# Fitting a minibinder to the S23 ribosomal protein

The surface this binder covers on the bacterial S23 ribosomal protein is mostly helical, with leucine, isoleucine and phenylalanine side chains set among charged ones. A 66-residue minibinder lays two helices across it. Every structure and binding change described here is a computational prediction, not an experimental observation.

Target sequence: MSLPKSLLDLKLVQETRKFIVIIYRITDLLPDTEKYGLVSQMRRAVTSILANIVEGYGRETKKDKLHFYIIARGSFREIECFILILKDLSYISIEQYNYLVKSKDVVGGLLTNFIKSKS

Starting binder: MSERRVLSAAQRRRVRRLLKRSYREAIEEMAALGPSLENQAEGRAHFERRIAALERLLRRYEPRAR

The two are predicted to dock like this:
């Protein structure tokens, strides 16, 4: 079943999809020792953001929708933690870090506003 | 960079501190979600996976014994 156009047209969804790609590209650069550590966990967390937005969008009640959007926010907070870890372990350059933070802040602001508008 | 880079004790402590904060946040978020039977089951599964992942990462960054 295809996702509805109204969902795909949300700026939050568009920017989250871009952010997912960025996380996959960054995690491709991590050492093999992180394959089952930070790589797998960052990819799980970032895809969970979109998955829970989509799940909430399909729910019928405002309460059910908000439940999943709050879960998406939790996954977003996980990604914020992991980005700091990448910097602290020197796995990414300062330029890569700044680019990642810029993309993260766009998604974070949109998600925050989205949740406020639905509560 | 080297696939077998050795992390310093300071790096391990910083990472563990961040992971412990994320673990505490996950527990608090799970407790704050309302009780819908269906939503609780899906939310519980999500947080259980997140908690398990954080526990695995914490073990990865433990100080190594000799």
């Amino acid at each position: 079943m295809s996702l509805p156009k109204s969902l795909l047209d949300l700026k939050l969804v568009q920017e989250t999809r871009k952010f997912i790609v960025i996380i996959y590209r960054i995690t491709d650069l991590l050492p093999d020792t992180e394959k089952y550590g930070l790589v797998s966990q960052m990819r799980r967390a970032v895809t969970s953001i979109l998955a829970n937005i989509v799940e909430g969008y399909g729910r019928e009640t405002k309460k059910d929708k908000l439940h999943f959007y709050i879960i998406a926010r939790g996954s977003f907070r996980e990604i914020e933690c992991f980005i700091l870890i990448l910097k602290d372990l020197s796995y990414i350059s300062i330029e890569q870090y700044n680019y990642l933070v810029k993309s993260k802040d766009v998604v974070g602001g949109l998600l925050t506003n989205f949740i406020k508008s639905k509560s | 960079m080297s696939e077998r880079r050795v992390l310093s004790a300071a790096q391990r402590r910083r990472v563990r501190r961040l992971l412990k904060r994320s673990y505490r946040e996950a527990i608090e978020e799970m407790a704050a979600l309302g009780p819908s039977l269906e939503n609780q089951a899906e939310g519980r599964a999500h947080f259980e996976r997140r908690i398990a992942a954080l526990e695995r990462l914490l073990r990865r960054y433990e100080p190594r014994a000799r």

Each candidate makes two edits to the best design so far, the incumbent, so an outcome belongs to the pair.

## The two helices and the N-terminal loop

The first candidate, Leu18Tyr with Arg50Tyr, scores far below the start. Leu18 on the binder's first helix rests against target Leu84 and Ile85, while Arg50 on the second forms a salt bridge with target Glu78. The variant cannot be placed reliably, so crowding and a lost charge pair are only possible explanations.

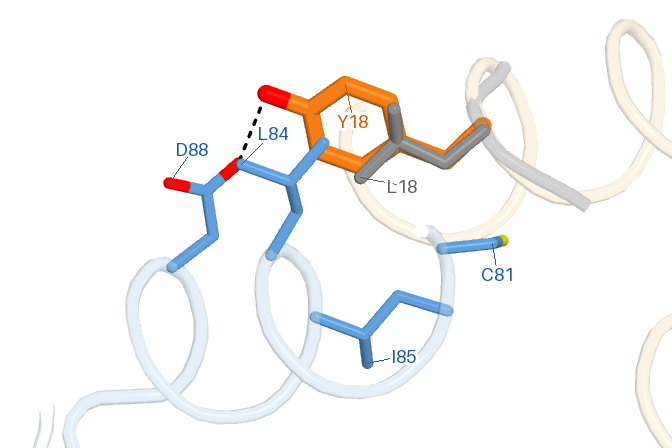
Leu18Tyr near target Leu84 and Ile85, with the old side chain gray, the new one orange and target residues blue. Throughout, dashed lines are the polar contacts of just the one model drawn; the description keeps to bonds found in a majority of the models.

Glu3Phe with Arg4Met leaves the score about level. In the binder's N-terminal loop, position 3 only grazes target Pro31 either way, while Met4 settles against target Thr33. Polar contacts lost elsewhere may offset that gain, and the start remains the incumbent.

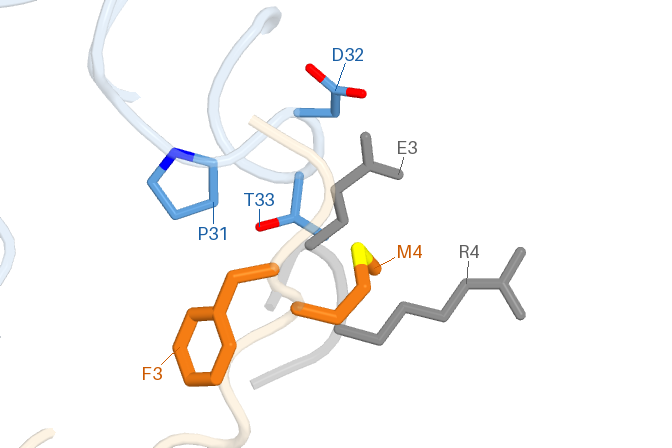
Glu3Phe and Arg4Met beside target Pro31, Asp32 and Thr33.

Gln11His with Leu57Met is predicted to impair binding severely. In the incumbent, Gln11 touches target Leu89, and Leu57 fits among target Gly37, Gln41 and Phe82. Branched leucine may suit that site better than flexible methionine, but there is no dependable structure of the variant to check.

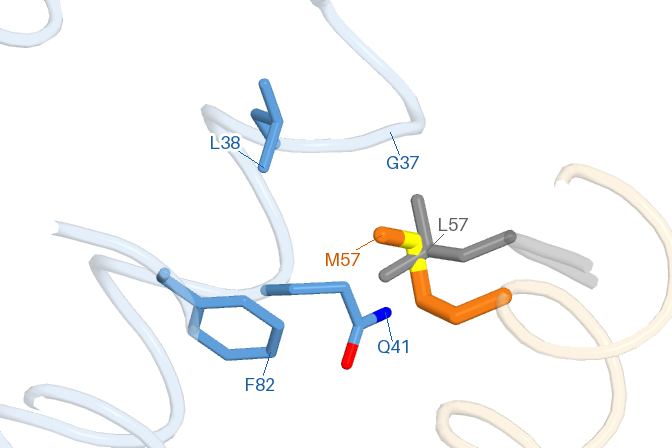
Leu57Met among target Gly37, Leu38, Gln41 and Phe82.

## Both ends of the second helix

Asn39Arg with Tyr61Lys scores far above the incumbent. Asn39 hydrogen-bonds to target Arg59 and Asp64; arginine instead makes a salt bridge with that aspartate and keeps the contact with target His67. The charge pair plausibly outweighs repulsion from target Arg59.

At the helix's other end, Tyr61's contacts with target Glu34 and Leu89 disappear, and lysine finds no lasting partner. The whole binder also shifts, so neither edit can claim the gain alone. Both are carried forward.

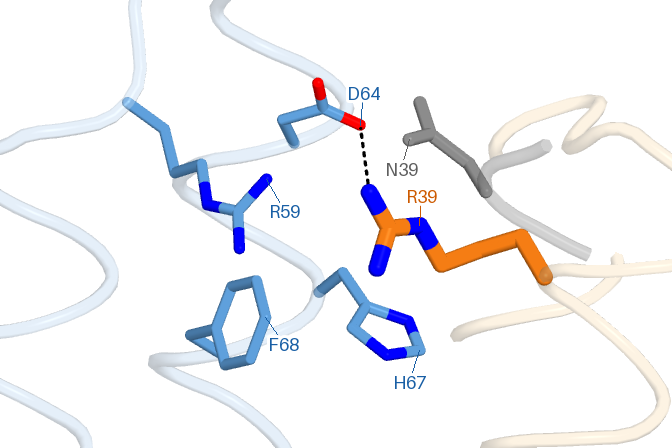
Asn39Arg near target Arg59, Asp64 and His67, with the old binder overlaid on the new pose.

Leu18Ile with Leu57His is inferior by the score. Ile18 makes firmer contact with target Cys81, while His57 keeps target Leu38 but trades target Gly37 and Gln41 for Phe82. A polar ring may be a poor match for these greasy neighbours.

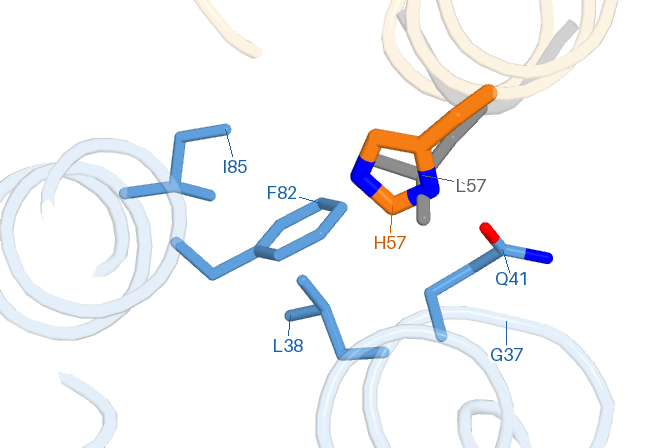
Leu57His among target Gly37, Leu38, Gln41 and Phe82.

## The first helix and the loop before it

Arg4Trp with Arg14Asn is predicted to be harmless, but no help, and is not kept. Position 4 loses a backbone hydrogen bond to target Thr33, and position 14 loses a salt bridge to target Asp88. These polar links seem to contribute little, perhaps because water competes for them.

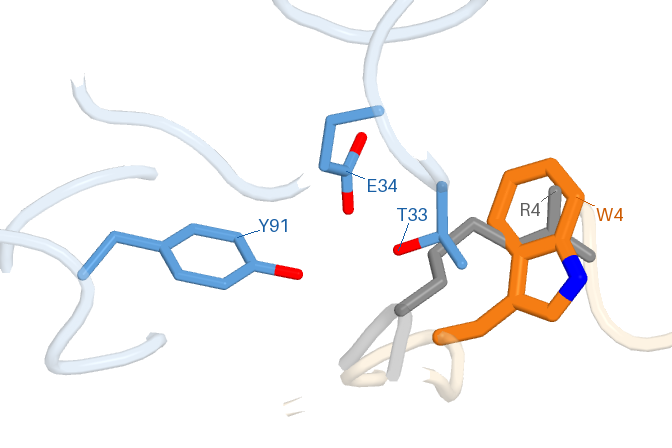
Arg4Trp beside target Thr33, Glu34 and Tyr91.

Ser2Asp with Leu18Phe is predicted to stabilize the complex and becomes the incumbent. Position 2 gives up its backbone hydrogen bond to target Thr33. Where Leu18 only skims target Cys81 and Leu84, phenylalanine lies against target Arg77, Glu80 and Cys81. The ring may help by covering the hydrocarbon stretches of those charged side chains. Binder Lys61 also gains a salt bridge to target Glu34.

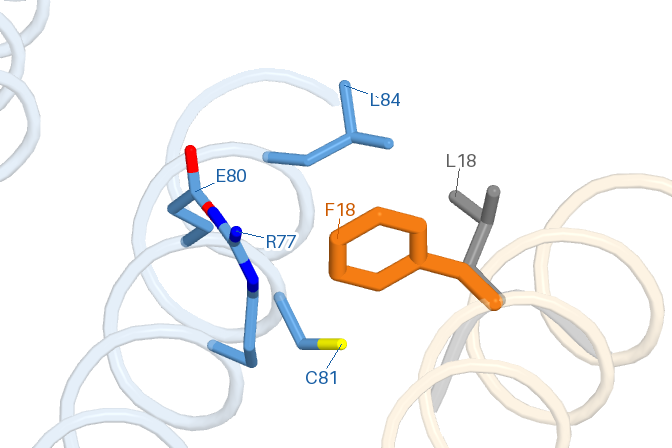
Leu18Phe with target Arg77, Glu80, Cys81 and Leu84.

## Either side of the turn

Ser22Tyr with Arg39Asn scores far below the incumbent. Position 22 touches target Arg77 before and after. Asn39 still reaches target His67, but the salt bridge to target Asp64 is gone. That loss is a likely cause, although the bulky tyrosine could share the blame.

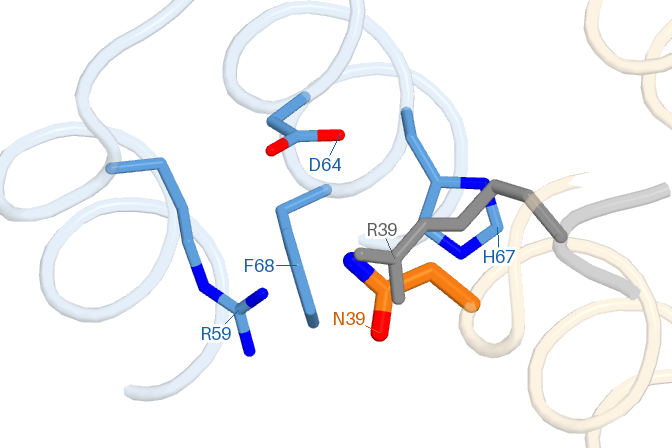
Arg39Asn near target Arg59, Asp64 and His67.

With Ala26Met and Leu33Arg, the score hardly moves, and the incumbent stays. Methionine reaches target Ile70, Arg73 and Gly74, where alanine made little contact, and Arg33 leans on target Leu66 as leucine did. Extra contact does not guarantee a predicted gain.

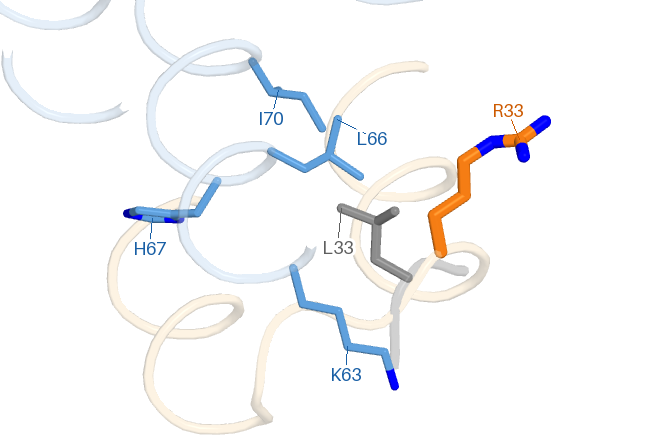
Leu33Arg beside target Lys63, Leu66, His67 and Ile70.

Tyr23Arg with Arg39Tyr is predicted to be very harmful. Tyr23 sits against target Gly74 and hydrogen-bonds to its backbone, whereas Arg23 holds on to nothing. Tyr39 replaces the salt bridge to target Asp64 with a hydrogen bond. Either loss could matter, but again a neutral residue at 39 accompanies a large drop.

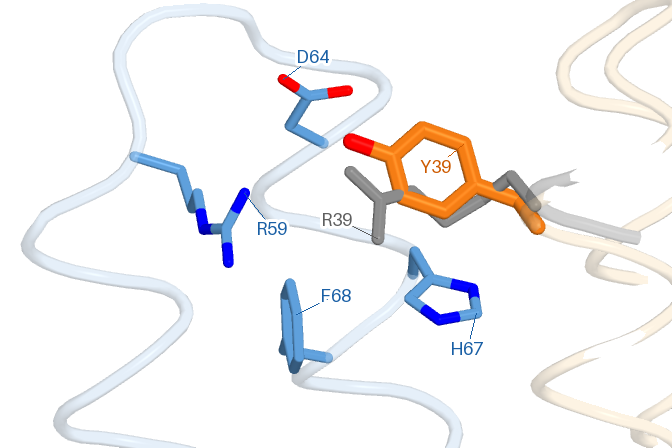
Arg39Tyr near target Arg59, Asp64 and His67.

## Aromatic contacts and the connecting loop

Phe18Tyr with Lys61Tyr is predicted to destabilize the complex greatly. The edits alter the ring lying on target Arg77, Glu80 and Cys81 and remove the charge paired with target Glu34. No trustworthy pose emerges to explain the result. Both candidates with Tyr18 fare badly, which suggests, without proving, that its hydroxyl is unwelcome.

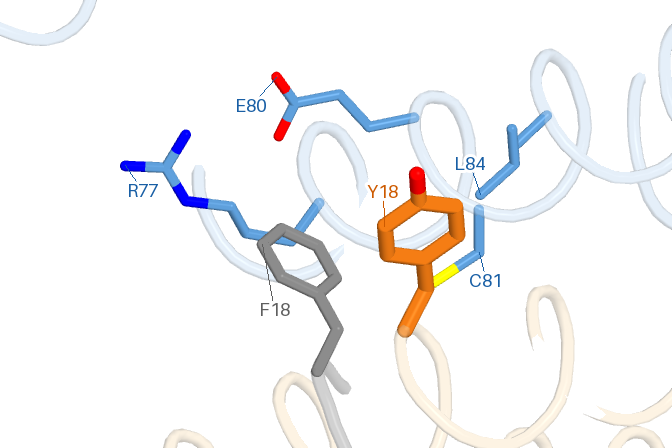
Phe18Tyr near target Arg77, Glu80 and Cys81, with the variant overlaid on the earlier design's pose.

Tyr23Phe with Pro35Val is predicted to improve binding, and both edits are kept. Phe23 loses the hydrogen bond to target Gly74 but stays against it and also meets target Glu78. Glycine has no side chain, which leaves room for a ring. In the binder's connecting loop, Val35 reaches target His67, where proline had no stable contact. Better nonpolar packing at either site could explain the gain.

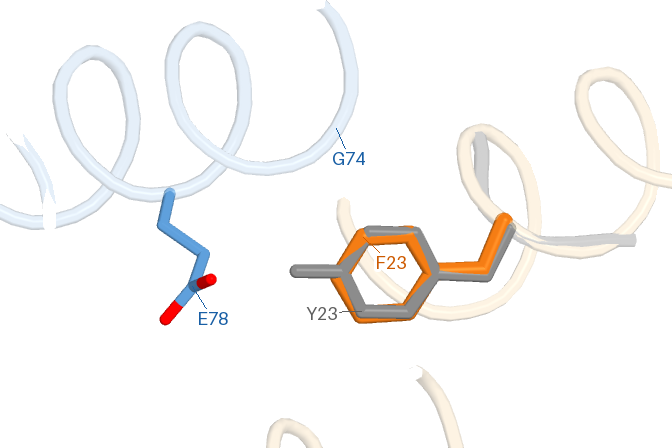
Tyr23Phe with target Gly74 and Glu78.

Val35Ile with Arg60Asn scores about the same as this new incumbent and is set aside. The larger isoleucine adds target Lys63 and Leu66 to its neighbours, but binder Leu33 loses the latter, so contact may simply be redistributed. Arg60 has only a glancing touch on target Thr33 to lose.

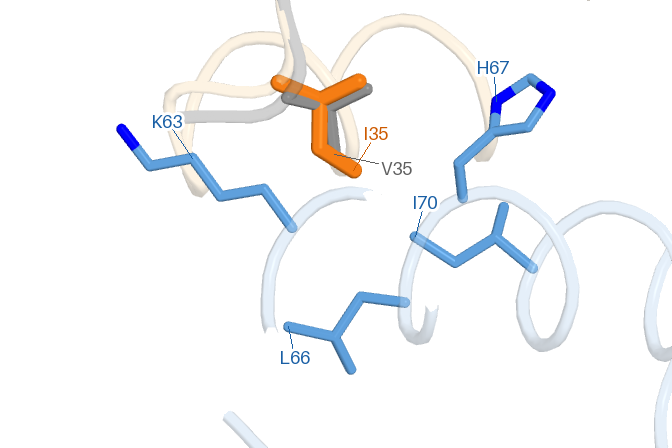
Val35Ile beside target Lys63, Leu66 and His67.

## The middle of the interface

Phe18Leu with Ser22Glu is predicted to be neutral, leaving the incumbent in place. Of the ring's partners, leucine retains only target Cys81, while Glu22 adds a salt bridge to target Arg77. The new charge pair may compensate for the lost packing.

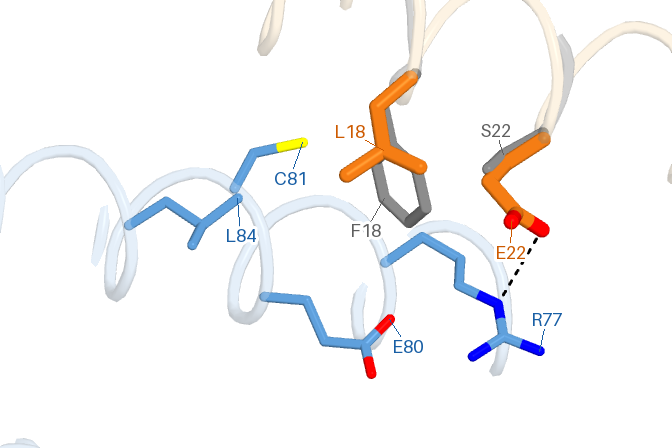
Phe18Leu and Ser22Glu with target Arg77, Glu80 and Cys81.

Arg14Leu with Leu19Ala makes little difference to the score and is not adopted. Position 14 loosens its contact with target Leu84. Leu19 lies against target Arg77, Glu78 and Cys81, while alanine merely brushes the cysteine. The contacts do not explain why these losses cost so little.

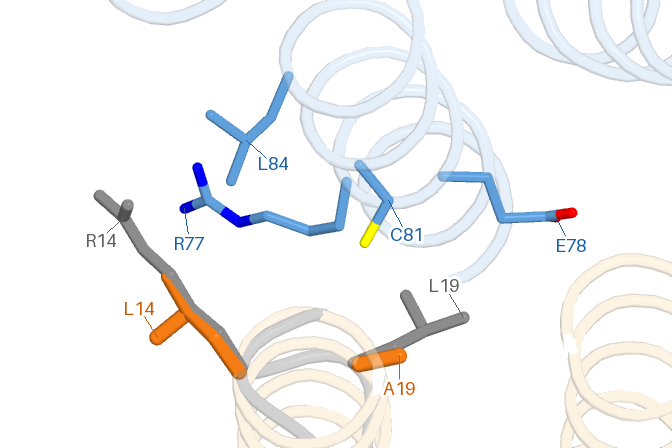
Arg14Leu and Leu19Ala near target Arg77, Glu78, Cys81 and Leu84.

Arg50Lys with Lys61Leu roughly ties with the incumbent, which stays. Lys50 preserves the salt bridge to target Glu78 and hydrogen-bonds to target Ser75 instead of Gln41. Leu61 still touches target Leu89 but cannot pair with target Glu34, suggesting that this second bridge is dispensable.

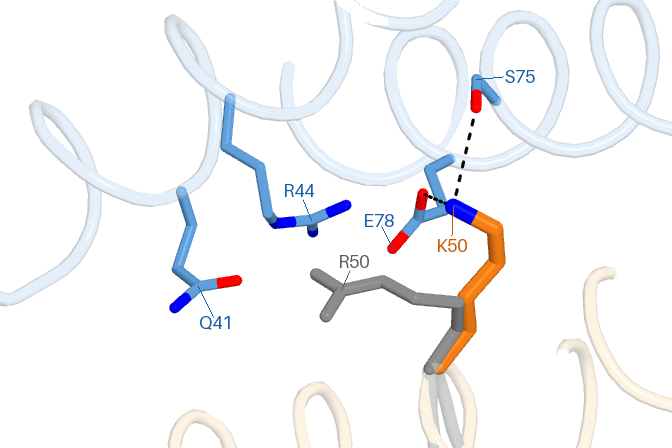
Arg50Lys among target Gln41, Arg44, Ser75 and Glu78.

## The whole interface

The best design carries Ser2Asp, Leu18Phe, Tyr23Phe, Pro35Val, Asn39Arg and Tyr61Lys. It scores far above the start, and its interface is predicted with confidence.

Final binder: MDERRVLSAAQRRRVRRFLKRSFREAIEEMAALGVSLERQAEGRAHFERRIAALERLLRRKEPRAR

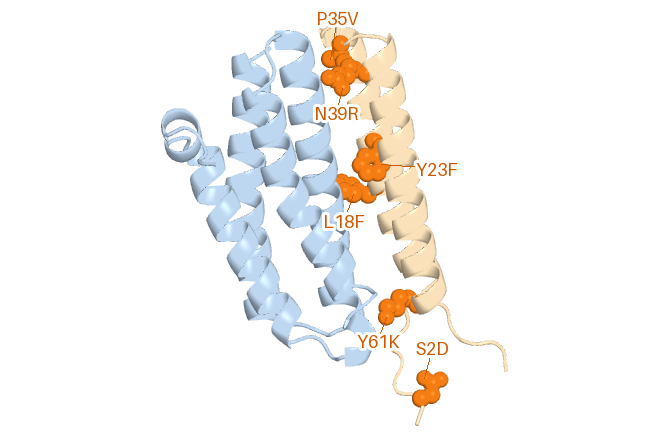
The final complex, with the target pale blue, the binder pale orange and side chains that differ from the start as orange spheres.

Because the edits come in pairs, each preference is an inference. Most consistently, the predictions favor arginine at binder position 39, opposite target Asp64. They also favor phenylalanine at 18 against target Arg77, Glu80 and Cys81, although leucine does as well when paired with Glu22. Phenylalanine suits position 23 over target Gly74, and valine or isoleucine suits 35 beside target His67. On the second helix, they favor keeping arginine or lysine at 50 for target Glu78, and leucine at 57 against target Leu38 and Phe82.

Binder positions 3, 4, 14, 19, 26, 33 and 60 tolerate the substitutions tried. The changes to avoid, judging by the pairs that score poorly, are chiefly a neutral residue at 39, tyrosine at 18 or 50, arginine at 23, and methionine or histidine at 57.